Client: The target is cytidine deaminase from Mycoplasmatota: MVEKLKSLLKYAYCPWSHFQVAAIAIDKDGKEYPGVNVENAAFPSGLCAERSALFGSVAYGAQVGTFKEIHIISSSNEVISPCAGCRQVLTEFMPDDALIYQYNNSGDNVRVNKLIELVPHPIRTEQIKS

The starting nanobody is: QVQLQESGGGLVQPGGSLRLSCAASGFTVYDYHMSWVRQAPGEGREWVSYIIRYTDETYYADSVKGRFTIARDNVKNTLYLLMDSLKSDDTAVYYCARYKTYEVYIGSEDSVDVWGQGTQVTVSS

Modelled complex:
Amino acid sequence: MVEKLKSLLKYAYCPWSHFQVAAIAIDKDGKEYPGVNVENAAFPSGLCAERSALFGSVAYGAQVGTFKEIHIISSSNEVISPCAGCRQVLTEFMPDDALIYQYNNSGDNVRVNKLIELVPHPIRTEQIKS
Amino acid sequence: QVQLQESGGGLVQPGGSLRLSCAASGFTVYDYHMSWVRQAPGEGREWVSYIIRYTDETYYADSVKGRFTIARDNVKNTLYLLMDSLKSDDTAVYYCARYKTYEVYIGSEDSVDVWGQGTQVTVSS
């Protein structure tokens, strides 16, 4: 997994931060959906690797809410976790017991969380629909 | 209250096999990164194998790949090390270790918060 993620980092578009992130989301059927961070001159218009992987997957037949795993690596040798906004995005695509793999660049450090550990009280569809 | 208790060590001939057990109490083994670490006489500690929390993902030192297998039994709350094709270089005290965080630094002890007492493995000299 780490080598596959590292091979994606070169595709990241990050001319302002020079900070590459790659993600591979894995659905219930074991299908893999890659993503990389894509920055924008208007910084809020950029997209993180996690969102790039997940949002695009739907057009390719992935079912929202059924993802079992996401694997995330960056160009940093520090382990990087999803930002707060991306954590809420994960809760839409993944069940509470889905696994979030977070690697440093060398792959010699890994953090594994259940999604509910990162987002114990997310906004849920049931709370905003009757 | 948190304890790790190793067993199953002993004297074995080269080419032989052993199974080490690590019984855990006070916590659920499945919830933590777990490893086996060994220390040969006059040497520092050497990591042997890791198993990742919540998963069946395993990692091995190059010196033991293909010969050793780490396993977890969630019903018995026990970690195992299956050792095959044993060599004289495998002679060491073998420790079971629990990591204090979700992180695993392969080849590092920095995140270990619970050590077992160790079990001696001796491959006949």
């Amino acid at each position: 997994m780490v080598e596959k993620l590292k091979s994606l980092l070169k595709y990241a578009y990050c001319p302002w931060s020079h900070f590459q992130v790659a993600a591979i989301a894995i659905d219930k059927d074991g299908k893999e959906y890659p993503g990389v961070n894509v920055e924008n001159a208007a910084f809020p218009s950029g997209l993180c690797a996690e969102r790039s992987a997940l949002f695009g997957s739907v057009a390719y037949g992935a079912q929202v809410g059924t993802f079992k795993e996401i694997h995330i690596i960056s160009s940093s040798n520090e382990v990087i976790s999803p930002c707060a906004g991306c954590r809420q995005v994960l809760t839409e695509f993944m069940p509470d017991d889905a696994l979030i793999y977070q690697y440093n660049n060398s792959g010699d450090n890994v953090r594994v969380n259940k999604l509910i550990e990162l987002v114990p009280h997310p906004i849920r569809t049931e709370q905003i629909k009757s | 209250q948190v304890q790790l208790q190793e067993s199953g060590g002993g004297l074995v001939q080269p080419g032989g096999s052993l199974r080490l057990s690590c019984a855990a109490s006070g916590f659920t083994v499945y919830d933590y990164h777990m490893s086996w670490v060994r220390q040969a006489p006059g040497e520092g500690r050497e990591w042997v194998s890791y198993i990742i929390r919540y998963t069946d993902e395993t990692y091995y030192a190059d010196s033991v790949k293909g010969r050793f297998t780490i396993a977890r039994d969630n019903v018995k709350n026990t970690l195992y090390l299956l050792m095959d094709s044993l060599k004289s270089d495998d002679t060491a005290v073998y420790y079971c270790a629990r990591y204090k965080t979700y992180e695993v630094y392969i080849g590092s002890e920095d995140s270990v918060d619970v050590w077992g007492q160790g079990t001696q493995v001796t491959v006949s000299s």

Consultant: All structures and binding changes here come from computed predictions for each variant, not from measurements.

Client: Numbering sequentially along each chain, binder Tyr105 rests against target Asn109. Could you tell me whether Y105Q improves affinity?

Consultant: Yes, predicted affinity improves, so this design becomes the template, the best so far. Gln105 only grazes target Asp108 and Asn109, and binder His33 loses its packing against target Val112. The gain may come from new hydrogen bonds nearby: binder Tyr102 pairs backbones with target Val112, and binder Glu103 bonds to target Asn109.

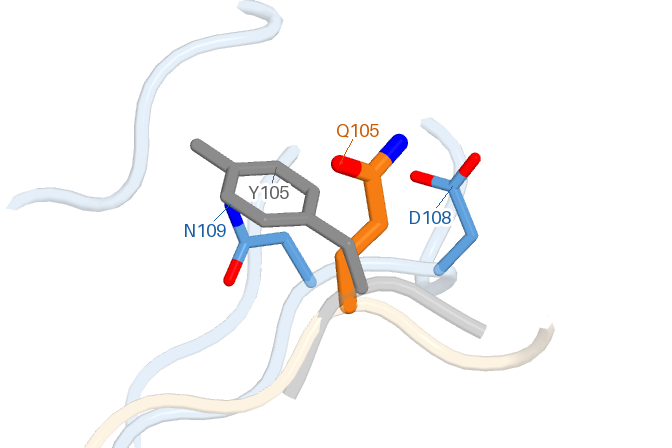
Y105Q beside target Asp108 and Asn109, with the old side chain gray, the new one orange and target residues blue. Here and below, any dashes link polar atoms that lie close in one sampled model; only those that persist from model to model count as bonds in the text.

Client: Binder Ile52, Arg53 and Tyr102 all contact target Val112. Arg53 also forms a salt bridge with target Glu117, Tyr102 touches target Arg111, and binder Tyr54 lies against target Leu99, Lys114 and Glu117. Would I52G/R53E/Y54L/Y102D hurt the binder's grip?

Consultant: Yes, it is predicted to weaken binding greatly, leaving no reliable pose. An acid at 53 may repel target Glu117, but the four replacements cannot be judged separately.

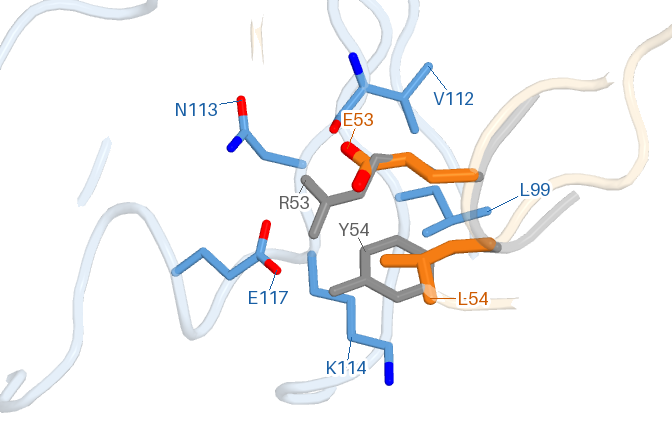
Y54L and R53E laid onto the template's pose, near target Leu99, Val112, Lys114 and Glu117.

Client: Binder Tyr54 also hydrogen-bonds to target Glu117, while Tyr59 brushes target Val110 and Gln105 skims target Asp108 and Asn109. Is my colleague right that Y54D/Y59M/Q105S binds more poorly than the template?

Consultant: Yes, predicted binding is far poorer, and the binder cannot be placed with confidence. Trading a well-packed ring for a charge near target Glu117 is a plausible cause, though not an isolated one.

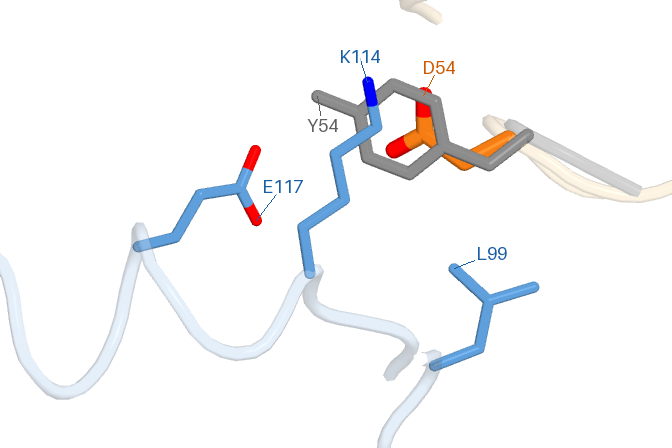
Y54D laid onto the template's pose, with target Leu99, Lys114 and Glu117.

Client: Binder His33 grazes target Val110, Tyr102 meets target Arg111 and the Val112 backbone, and Tyr50 and Gly107 have no steady partner. What happens to binding with H33F/Y50W/Y102D/G107Y?

Consultant: Predicted binding increases, and this becomes the template. Asp102 keeps the old contacts, adding a salt bridge to target Arg111 and a hydrogen bond to target Asn113. Phe33 settles against target Val110 and Val112, and binder Arg53 now packs against the latter too. Tyr107 reaches target Asp108, while Trp50 makes no lasting contact. Both charge pairing and covering the nonpolar valines could contribute.

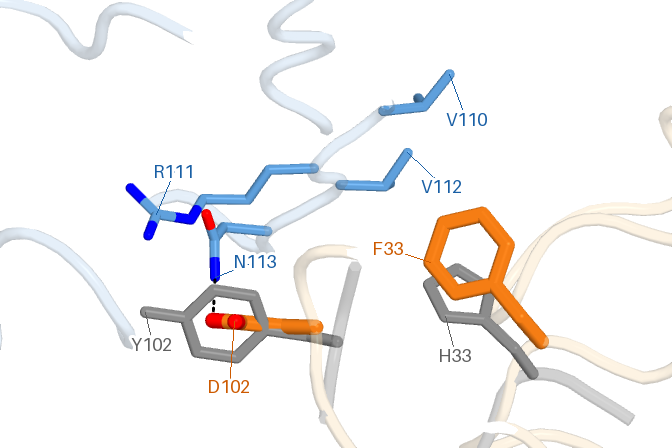
Y102D and H33F with target Val110, Arg111, Val112 and Asn113.

Client: Binder Tyr54 has its ring packing and its hydrogen bond to target Glu117. Does Y54F improve affinity?

Consultant: No, predicted affinity is about steady, and the template stays. Phe54 loses the bond but still lies against target Leu99, Lys114 and Glu117, suggesting that the ring matters more than the hydroxyl.

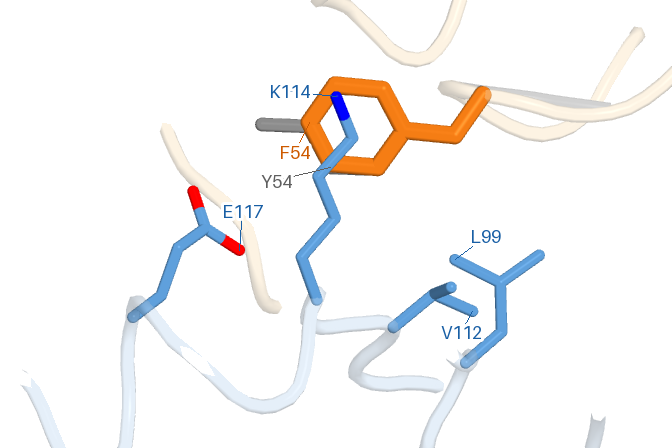
Y54F with target Leu99, Val112, Lys114 and Glu117.

Client: Alongside those Tyr54 contacts, binder Glu57 touches target Tyr101 near the like-charged Glu69, and binder Val104 pairs backbones with target Val110. Would Y54T/E57I/V104N loosen the grip?

Consultant: Yes, modelled binding is much weaker, with no trustworthy pose to inspect. Threonine may be too small to stand in for the ring, although the other replacements could share the blame.

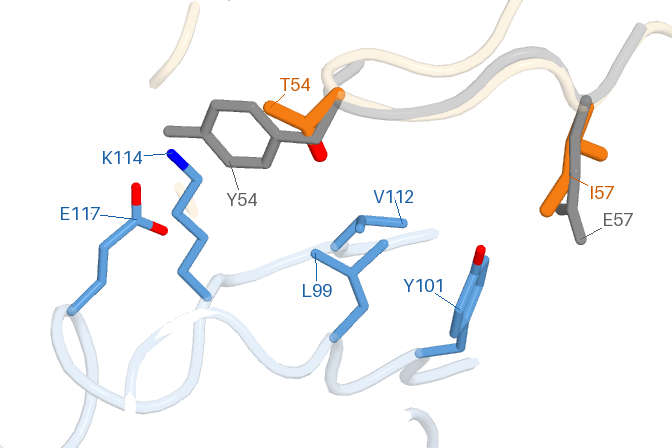
Y54T and E57I laid onto the template's pose, near target Leu99, Tyr101, Lys114 and Glu117.

Client: Binder Glu103 touches target Val79, hydrogen-bonds to target Asn109 and forms a salt bridge with target Arg111. Is it true that E103D binds more poorly?

Consultant: Yes, predicted binding is weaker. Asp103 retains the salt bridge but loses the other two partners. Since the charge is unchanged, the shorter reach is the likely reason.

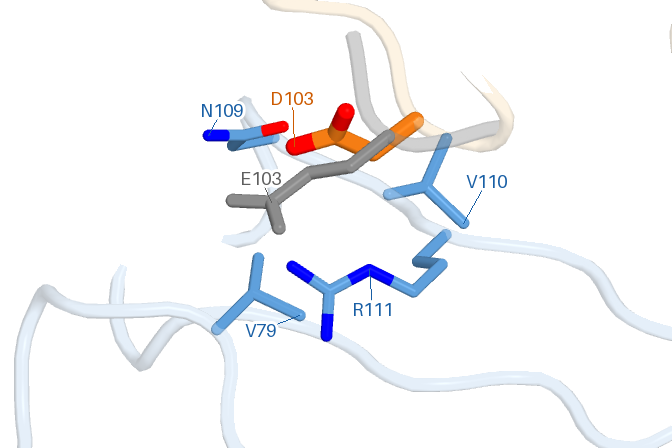
E103D with target Val79, Asn109 and Arg111.

Client: Binder Glu57 leans on target Tyr101, Gln105 now leans on target Asn109, and Glu103 has the partners just described. What happens with E57K/E103D/Q105P?

Consultant: Predicted binding decreases. Lys57 still meets target Tyr101, but Asp103 and Pro105 have no steady contact. Binder Asp102 loses its packing and salt bridge with target Arg111 and its backbone bond to target Val112, gaining a backbone bond to Arg111, while binder Val104 picks up target Val79. Proline may distort the loop, though E103D is already unfavorable alone.

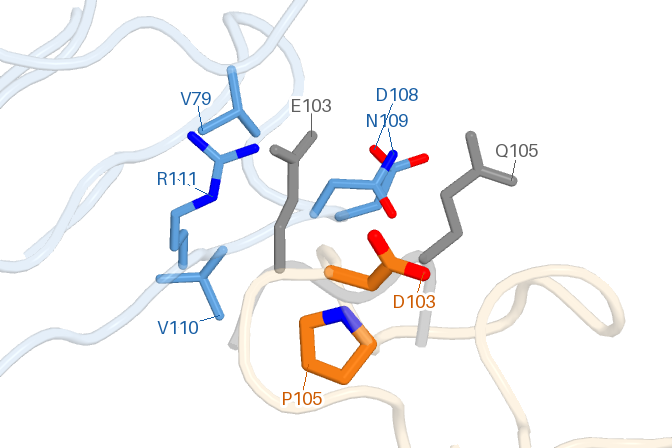
E103D and Q105P with target Val79, Asp108, Asn109 and Arg111.

Client: Binder Arg53 and Tyr54 both hold target Glu117, Thr55 brushes target Leu99 and Tyr101, and Asp102 engages target Arg111 through Asn113. Does R53L/Y54E/T55R/D102G improve affinity?

Consultant: No, predicted affinity drops sharply, and no dependable pose emerges. Removing the salt-bridging side chains and the ring together probably strips away too much support.

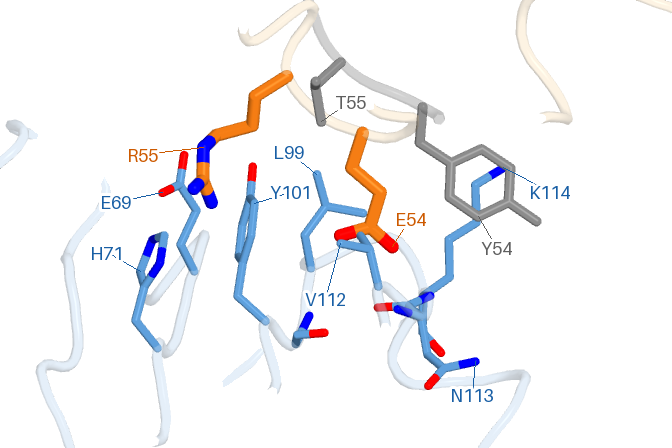
Y54E and T55R laid onto the template's pose, near target Glu69, His71, Leu99, Tyr101 and Lys114.

Client: Binder Asp102 bonds with target Arg111, Val112 and Asn113, and binder Val104 with the backbone of target Val110. Would D102Y/V104I hurt the grip?

Consultant: Yes, it is expected to weaken binding severely. Both positions keep their backbone bonds, but Tyr102 loses the contacts with target Arg111 and Asn113. That points to the missing carboxylate, without clearing Ile104.

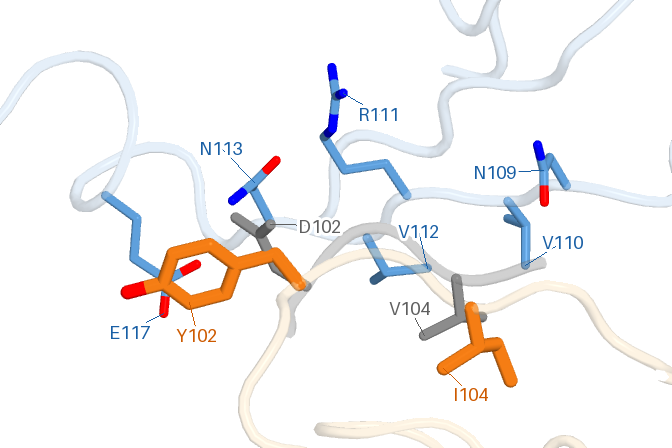
D102Y and V104I with target Val110, Arg111, Val112 and Asn113.

Client: Binder Thr55 skims target Leu99 and Tyr101, Glu57 rests on that tyrosine, and the binder's own Val112 has no steady contact. My colleague thinks T55S/E57D/V112I binds more poorly. Is that so?

Consultant: No, it is predicted to bind more strongly and becomes the template. Ser55 and Asp57 both hydrogen-bond to target Tyr101, although Asp57 remains near target Glu69. Ile112 stays off the interface. Target Arg111 loses its packing with binder Asp102 and its salt bridge with binder Glu103, but the smaller polar side chains apparently suit the tyrosine well enough to outweigh that.

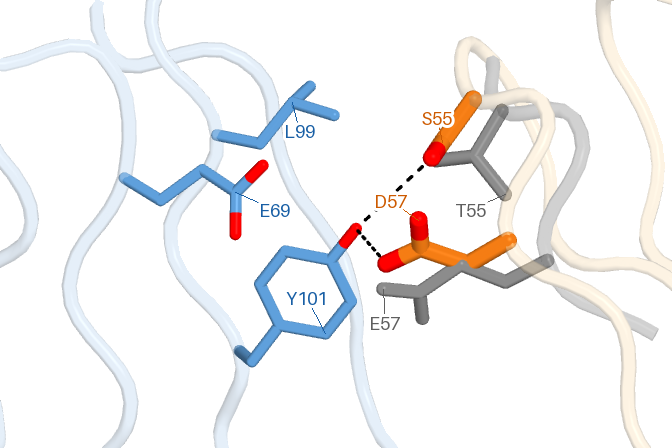
E57D and T55S with target Glu69, Leu99 and Tyr101.

Client: Binder Asp102 still bonds with target Arg111, Val112 and Asn113, and Val104 with target Val110. What happens if I introduce D102W/V104N?

Consultant: Predicted binding falls steeply. The backbone bonds survive, Trp102 lies against target Arg111, and binder Ile106 gains packing on target Asp108. However, the salt bridge and the Asn113 bond vanish, and binder Glu103 leaves target Val79. Bulk seems a poor substitute for charge, though Asn104 may also matter.

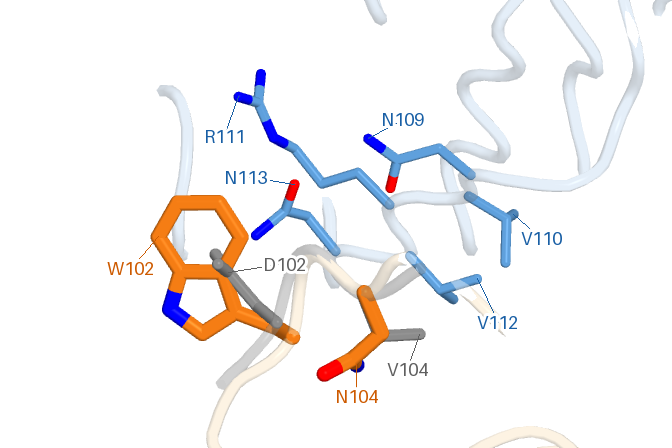
D102W and V104N with target Val110, Arg111, Val112 and Asn113.

Client: Does D102K alone, replacing that acidic partner of target Arg111 and Asn113, improve affinity?

Consultant: No, computed affinity drops greatly. Lys102 keeps only the backbone bond to target Val112. Binder Glu103 regains its salt bridge to target Arg111 and its contacts with target Asn109, without making up the loss. This isolates position 102, where a positive charge probably sits badly beside the arginine.

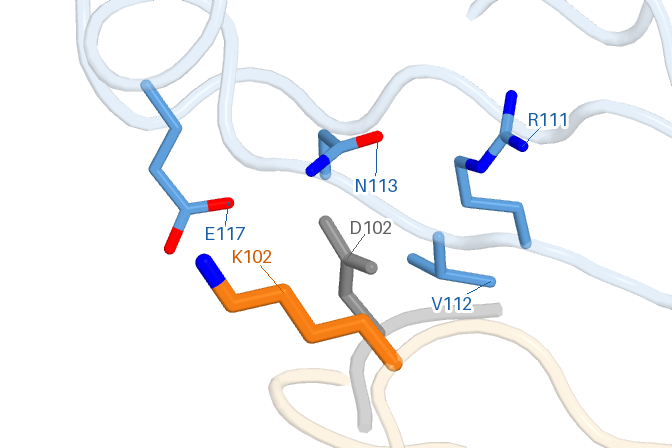
D102K with target Arg111, Val112, Asn113 and Glu117.

Client: Binder Trp50 has no steady contact, and Tyr59 only brushes target Tyr101 and Tyr103. Would W50Y/Y59N hurt the grip?

Consultant: No, it is predicted to improve it, and this becomes the template. Neither new residue steadily touches the target, but binder Asp57 gains packing against target Tyr101, and binder Ile106 against target Asp108. The effect may be indirect, as contacts at the replaced positions do not explain it.

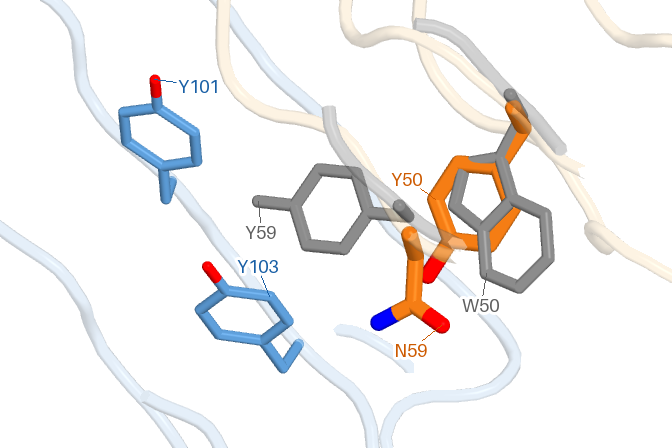
Y59N and W50Y with target Tyr101 and Tyr103.

Client: Binder Asp57 bonds to target Tyr101, Asp102 to target Arg111 through Asn113, and Gln105 touches target Asn109, while binder Thr101 has no steady partner. Is it true that D57S/T101D/D102Y/Q105N binds more poorly?

Consultant: Yes, predicted binding is far weaker. Ser57 hardly reaches target Tyr101, and Asp101 finds no partner. Tyr102 keeps the backbone bond and rests on target Arg111, but loses the salt bridge and the Asn113 bond. Asn105 adds a hydrogen bond to target Asn109, and binder Glu103 bridges to target Arg111, yet the losses at 102 and 57 probably dominate.

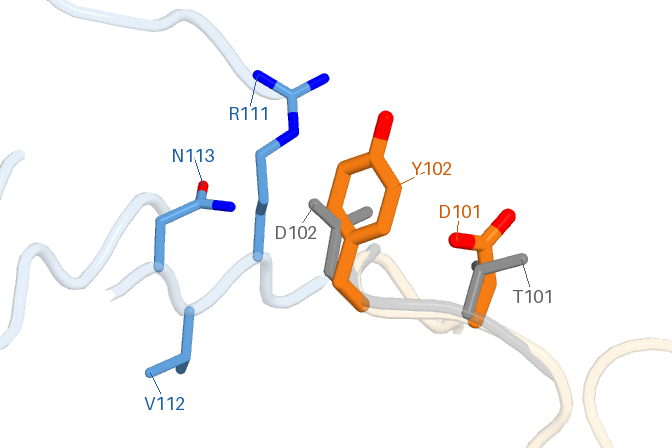
D102Y and T101D with target Arg111, Val112 and Asn113.

Client: Which design is best overall?

Consultant: It carries H33F/T55S/E57D/Y59N/Y102D/Y105Q/G107Y/V112I, with position 50 back to tyrosine. Its predicted binding is far better than the start's, and the modelled interface is moderately confident.

Its sequence is: QVQLQESGGGLVQPGGSLRLSCAASGFTVYDYFMSWVRQAPGEGREWVSYIIRYSDDTNYADSVKGRFTIARDNVKNTLYLLMDSLKSDDTAVYYCARYKTDEVQIYSEDSIDVWGQGTQVTVSS

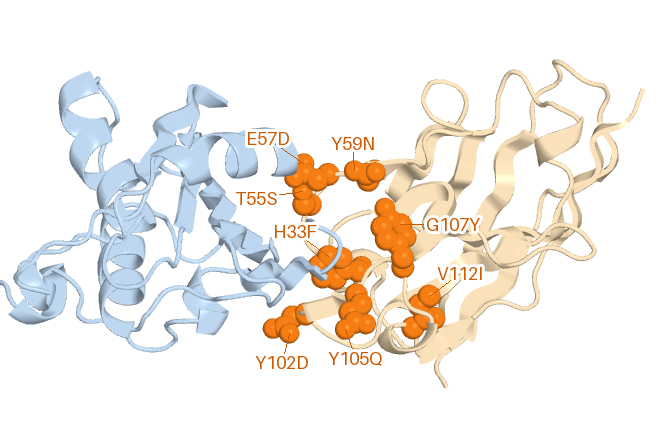
The final complex, with the target pale blue, the binder pale orange and side chains that differ from the start as orange spheres.

Client: What does this target want from a binder?

Consultant: The predictions favor a CDR3 loop that pairs backbones with the target, binder positions 102, 104 and 106 meeting target Val112, Val110 and Asp108. Along it, they favor aspartate at 102 for target Arg111 and Asn113, and the longer glutamate at 103 to reach target Val79.

In CDR2, they favor an aromatic ring at 54, either tyrosine or phenylalanine, against target Leu99, Lys114 and Glu117. Other preferences rest on combined replacements and are less certain: binder Arg53 for target Glu117, small hydrogen-bonding side chains at 55 and 57 for target Tyr101, and Phe33 in CDR1 over the target's valines.

They argue against lysine or bulky aromatics in place of Asp102, against shortening Glu103 and, more tentatively, against losing the ring at 54 or putting proline at 105.